The target is GTP cyclohydrolase from Bacteroidota.

Target sequence: MAFIFPKTLEECFKQIDGFWHDSIKVKVKQWTEDEFSGKAHHGFGMWLRNNWQLWGGSRLSKYFNNLGIFHPDDMSGIILDSYHRYLTGKEIKLEEQINFYQEYWRNANEQNKKK

Starting binder sequence: NRRRRRRRLERMLRKADETLEEFGLAGNPELQAILYTILLVYSSLDDPEEIRDYVLAVEESAEEYHERLPEIPEETLRRVFRRLFEEAERVRRE

Backbone model:
Amino acid sequence: MAFIFPKTLEECFKQIDGFWHDSIKVKVKQWTEDEFSGKAHHGFGMWLRNNWQLWGGSRLSKYFNNLGIFHPDDMSGIILDSYHRYLTGKEIKLEEQINFYQEYWRNANEQNKKK
Amino acid sequence: NRRRRRRRLERMLRKADETLEEFGLAGNPELQAILYTILLVYSSLDDPEEIRDYVLAVEESAEEYHERLPEIPEETLRRVFRRLFEEAERVRRE
Repeated sequence: MAFIFPKTLEECFKQIDGFWHDSIKVKVKQWTEDEFSGKAHHGFGMWLRNNWQLWGGSRLSKYFNNLGIFHPDDMSGIILDSYHRYLTGKEIKLEEQINFYQEYWRNANEQNKKK
Repeated sequence: NRRRRRRRLERMLRKADETLEEFGLAGNPELQAILYTILLVYSSLDDPEEIRDYVLAVEESAEEYHERLPEIPEETLRRVFRRLFEEAERVRRE
């Protein structure tokens, strides 16, 4: 398969599915979502941020920007959590994930104004 | 502790990049992702029998990965995985 930048969350899943043999998926399914995303953040998560250009200038970064998500760490966090939900047959609940990060940044901005 | 486990994984990831360079495969981002996910799982395992079974399963998966990456011979992928686990084992032992 030629290396093609994913443009949407669903395209991210298709590419990640291609990286992971069943022996990997079986083990990852045994983790909680938080265990998976925490373990993956500095390795595979960093690979996602760098190779899918989440720092900017890609259709994928724009996809997230249009949803109200601007920080690459939040983008890769959504991708990792959503992939684990996809892999384990759970609802993605993307709007809930987006709202969580928007609330986080809203609260952080209000704390900075109270200096 | 989490910081020690993170540092150990980070060392293993560096060894994966070095392995790719040794095999002339450093320009393949998909293979890099594959090695990173292999090590993500490897670093989480503690039971020697589980580690052995996982390593064998990954090495046997070389045929399927060759189908996705036909420019890389199956035996080359198998050798990359073996070298990866040799280096990962050294990191694991301190």

All structures and binding effects described here are computed predictions, and none has been tested by experiment.

## Round 1: A33F

Q: What does A33F, in the binder's second helix, do to the starting design, our first baseline?

A: It brings a large predicted loss. A33 rests against the target's F19 and W47. F33 keeps both and also reaches I16, W20 and F44, while binder Y65 stops packing against F19 and binder E30 gains a hydrogen bond to the target's F3 backbone. Despite the extra contacts, the ring probably crowds this aromatic patch.

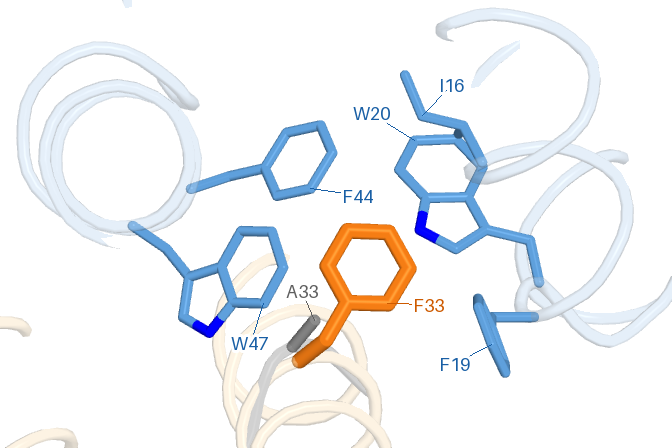
A33F with target I16, F19, W20, F44 and W47; in the close-ups, the old side chain is gray, the new one orange and the target's residues blue. These views use one predicted model apiece and draw its polar contacts as dashes; the description keeps to bonds found in a majority of the models.

## Round 2: E50Y

Q: How does E50Y, in the binder's third helix, fare?

A: It ranks lower than the baseline. E50 packs against the target's K27 and forms a salt bridge with it, whereas the neutral Y50 only grazes that lysine. Losing the charge pair is the likely cost.

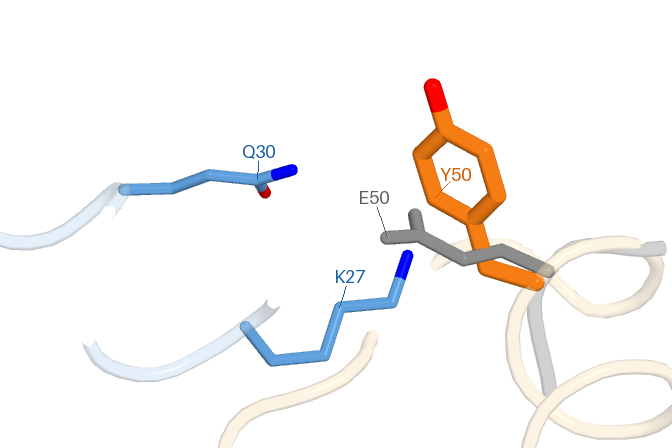
E50Y beside target K27 and Q30.

## Round 3: A33K

Q: What follows from A33K in the binder's second helix?

A: The design is much less likely to bind, by the model. No reliable binding arrangement emerges, so the new contacts are unknown. A long, charged side chain is presumably hard to bury where alanine meets the target's F19 and W47.

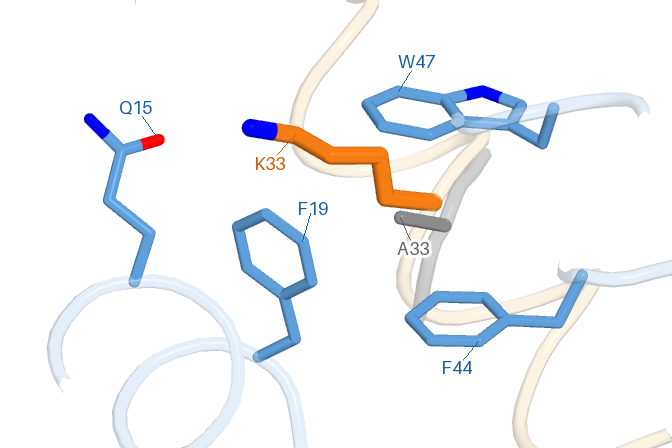
A33K amid target Q15, F19, F44 and W47.

## Round 4: A33G

Q: And A33G, at the same binder position?

A: This mutation is predicted to diminish binding, though less severely than A33F or A33K. Alanine's packing against the target's F19 and W47 gives way to faint contact with F44 and W47. Glycine may leave a gap and loosen the helix, so a methyl group seems the right size. A33 stays.

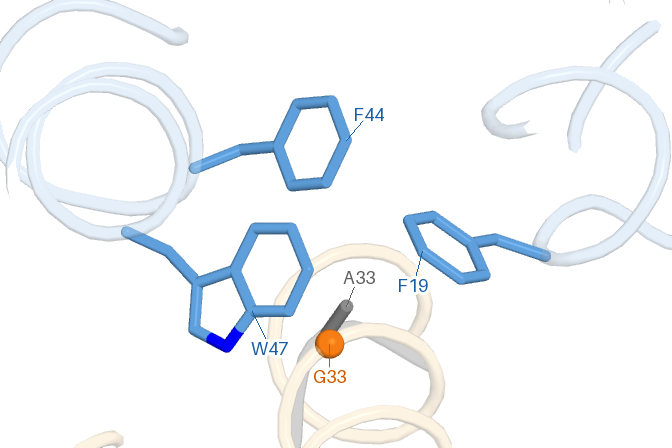
A33G with target F19, F44 and W47.

## Round 5: Y54E

Q: What is the effect of Y54E in the binder's third helix?

A: The ranking hardly moves. Y54 packs against the target's I24, while E54 hydrogen-bonds to S23 instead, and binder E64 stops packing against target H21. The polar gain may offset the lost packing. The baseline keeps Y54.

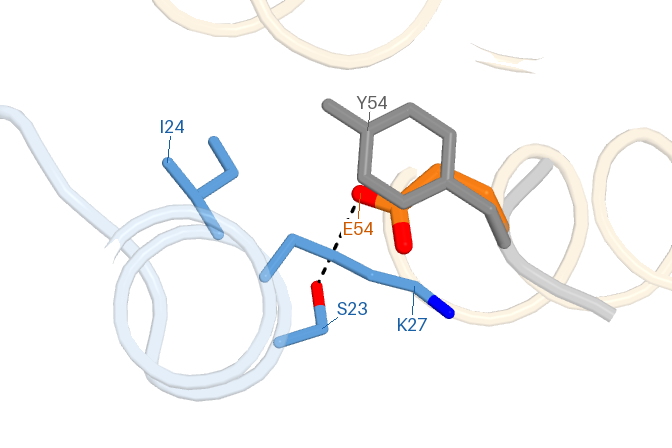
Y54E near target S23, I24 and K27.

## Round 6: S44H

Q: How does S44H, in the binder's second helix, compare?

A: It gives a predicted gain. S44 touches only the target's W31, whereas H44 packs against both W31 and K39. The histidine ring plausibly covers surface that serine is too short to reach. S44H joins the baseline.

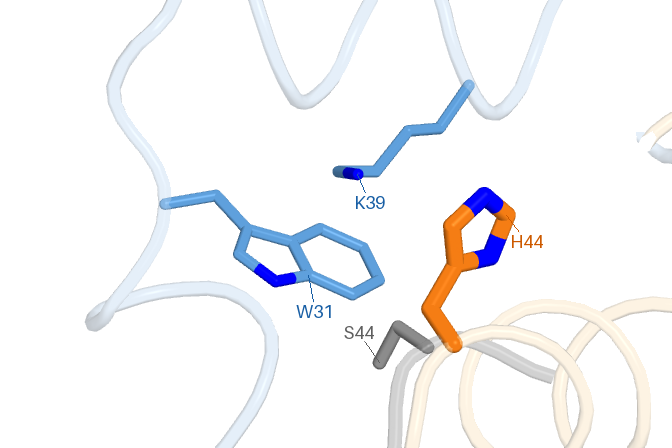
S44H with target W31 and K39.

## Round 7: L13F

Q: What happens with L13F in the binder's first helix?

A: It ranks far below the baseline. L13 only brushes the target's G43. F13 packs against it, but the backbone hydrogen bond between binder P29 and target W47 disappears. A rigid ring here may push the neighboring interface out of position.

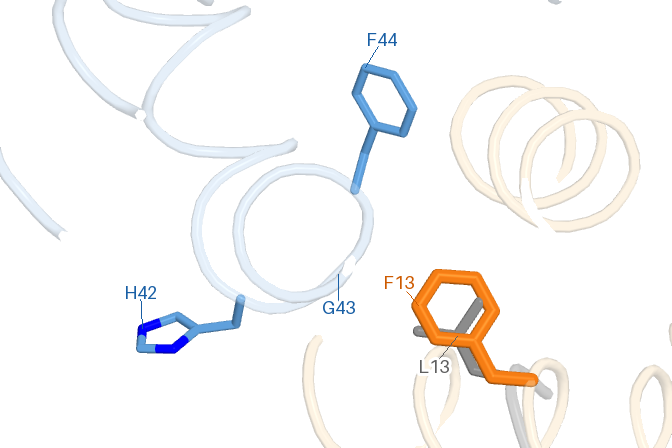
L13F facing target H42, G43 and F44.

## Round 8: L45V

Q: What does L45V do in the loop after the binder's second helix?

A: Predicted binding is essentially unchanged. L45 makes only glancing contact with the target's K27, and the shorter V45 has no consistent partner on the target. So marginal a contact probably contributes little. L45 is retained.

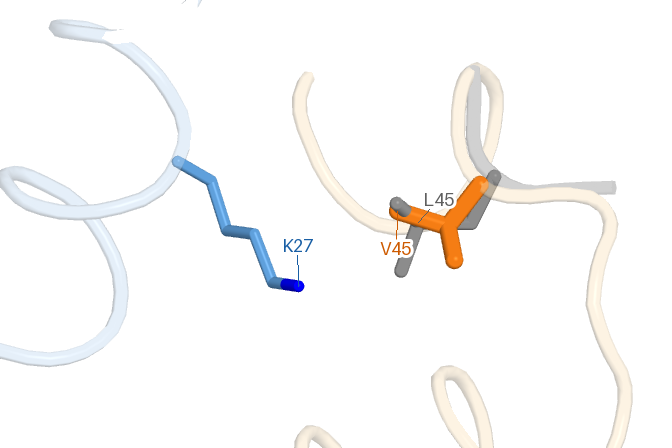
L45V near target K27.

## Round 9: L13K

Q: How does the binder's first helix respond to L13K?

A: The result is a large predicted loss. K13 trades leucine's light touch on target G43 for a hydrogen bond to the backbone of H42. The contacts alone do not explain the drop. Since phenylalanine also does badly, leucine's shape and nonpolar character may help seat this helix.

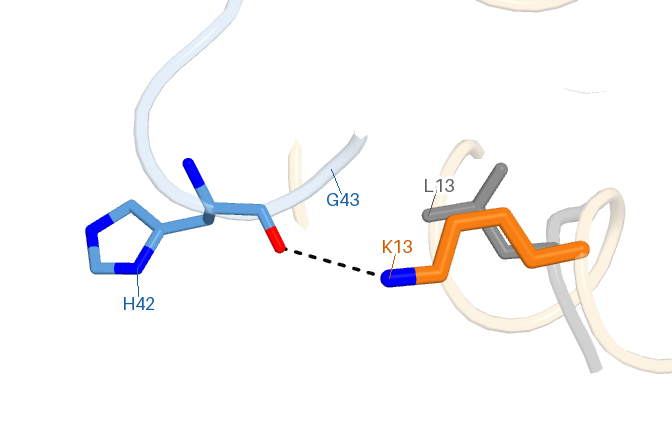
L13K beside target H42 and G43.

## Round 10: L40Y

Q: What comes of L40Y in the binder's second helix?

A: By the model, binding becomes far less likely. L40 nestles among the target's W31, K39 and A40, but the tyrosine variant cannot be placed on the target with confidence. The bigger ring and its hydroxyl probably do not fit this space.

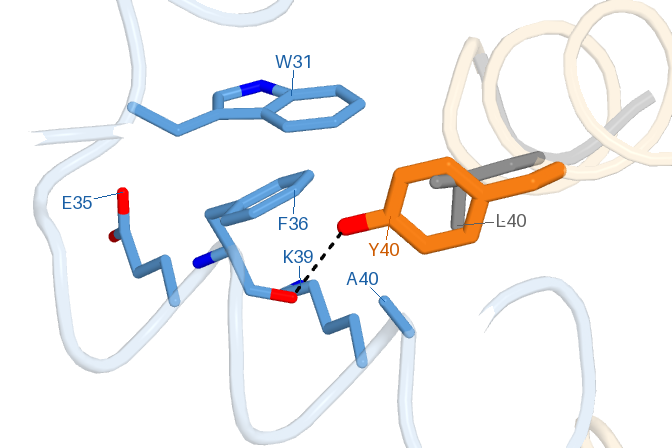
L40Y with target W31, E35, F36, K39 and A40.

## Round 11: S61N

Q: Where does S61N, in the binder's third helix, rank?

A: It comes out about level with the baseline. Like serine, N61 packs against the target's H21, and it adds hydrogen bonds to H21 and S23, while binder Y65 stops packing against target F19. The new bonds may do little more than replace bonds to water. The mutation is not kept.

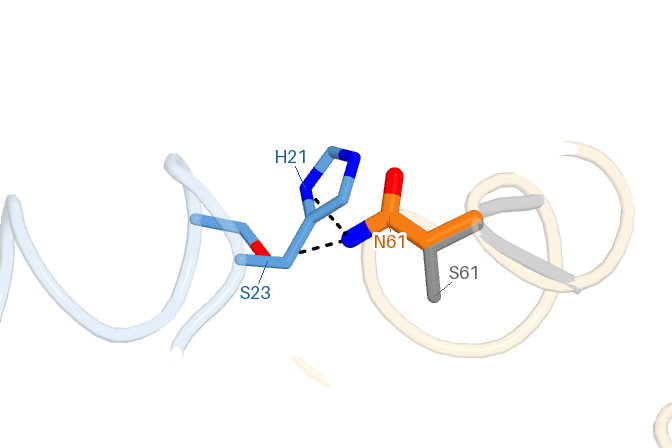
S61N with target H21 and S23.

## Round 12: S61W

Q: What about S61W at that same binder position?

A: It is predicted to boost binding. W61 hydrogen-bonds to the target's H21 and extends serine's packing from H21 across S23 and I24. Elsewhere, binder Y36 gains contact with target G43, while packing fades between binder E50, Y54 and Y65 and target K27, I24 and F19, respectively. Asparagine also bonds to H21 without a gain, so the ring's broad coverage is the likelier benefit. The baseline now carries S44H/S61W.

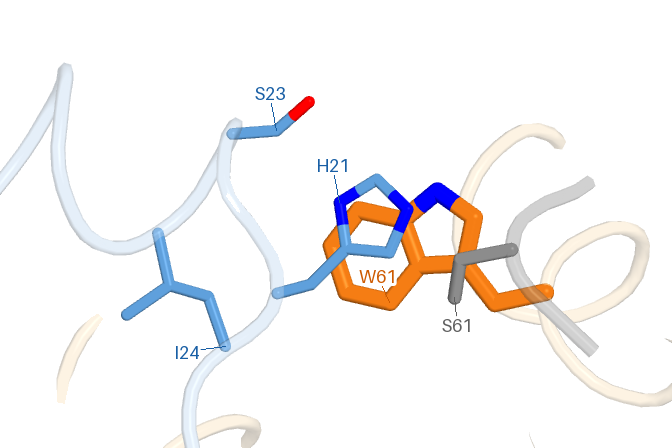
S61W alongside target H21, S23 and I24.

## Round 13: R68Q

Q: What does R68Q change in the binder's third helix?

A: There is no clear predicted gain or loss. Q68 gives up arginine's packing against the target's G18 but keeps the hydrogen bond to its backbone. Either side chain can donate that bond, so the positive charge appears dispensable. R68 remains.

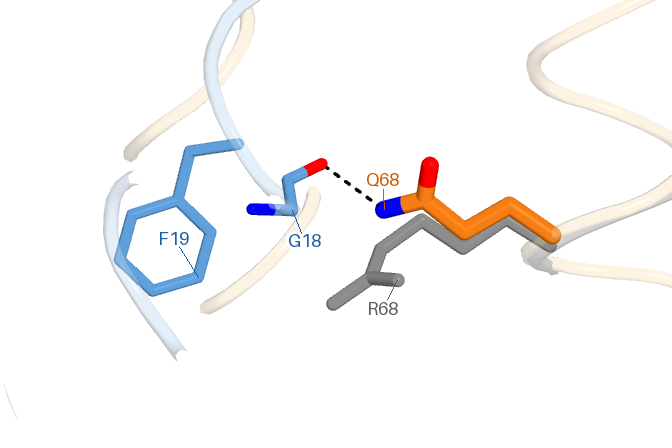
R68Q next to target G18 and F19.

## Round 14: Y54F

Q: How does Y54F, in the binder's third helix, perform?

A: It ranks about the same as the baseline. Y54 by now only skims the target's I24. F54 packs against it, while binder Y36 loses contact with target G43. With glutamate also neutral earlier, this position seems tolerant, and Y54 stays.

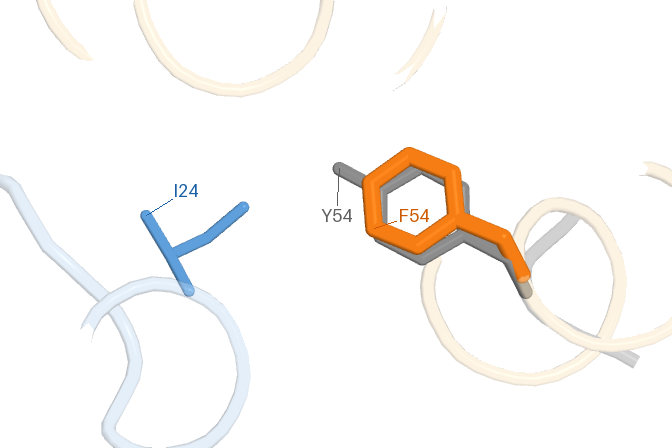
Y54F near target I24.

## Round 15: E10D

Q: What results from E10D in the binder's first helix?

A: The design is about as likely to bind as before, by the model. Both acids pack against the target's H42. D10 adds a hydrogen bond to it, while binder Y36 loses contact with target G43. These small changes may cancel, and the baseline keeps E10.

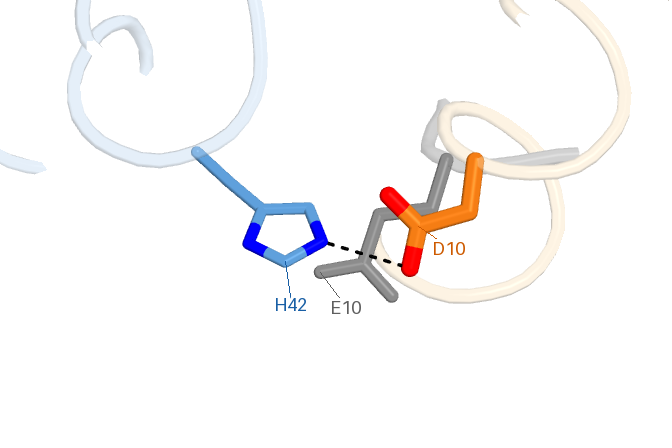
E10D beside target H42.

## Round 16: T37S

Q: What does T37S do in the binder's second helix?

A: It ranks higher and becomes the baseline. T37 packs against the target's W20 and F44, and S37 keeps only W20. Binder L40 now reaches W20 too, while binder Y36 loses contact with target G43. Removing threonine's methyl group may let the helix settle more comfortably against W20.

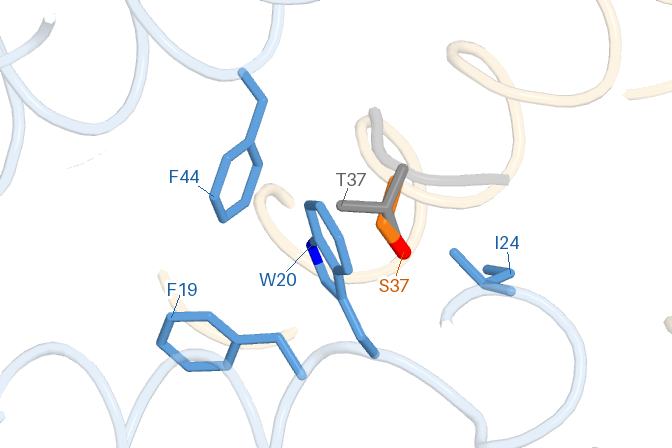
T37S with target F19, W20, I24 and F44.

## The resulting design

The best design carries T37S/S44H/S61W. It shows a large predicted gain over the start, and its interface is modeled with confidence.

Final binder sequence: NRRRRRRRLERMLRKADETLEEFGLAGNPELQAILYSILLVYSHLDDPEEIRDYVLAVEEWAEEYHERLPEIPEETLRRVFRRLFEEAERVRRE

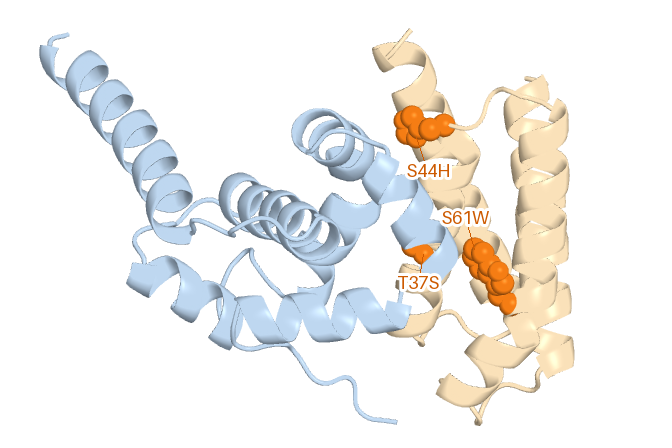
The whole final complex, with the target pale blue, the binder pale orange and the side chains that differ from the start as orange spheres.

## What this target wants

The binder's second helix carries the core of the modeled interface. The predictions favor small side chains facing the target's aromatic cluster: A33 against F19 and W47, and S37 against W20. Further along, they favor leucine at binder position 40, among target W20, W31, K39 and A40, and a histidine ring at 44, against W31 and K39. Binder P29 and Q32 hydrogen-bond to target W47, though neither is varied here.

On the flanking helices, the predictions favor leucine at binder position 13, a negative charge at 50 to pair with target K27, and a broad aromatic ring at 61 to cover H21, S23 and I24. Binder positions 10, 45, 54 and 68 tolerate the substitutions tried.

The model disfavors bulk, positive charge or glycine at binder position 33, tyrosine at 40 or 50, and phenylalanine or lysine at 13. An added hydrogen bond does not by itself promise a predicted gain; matching each side chain to the available space appears to matter more.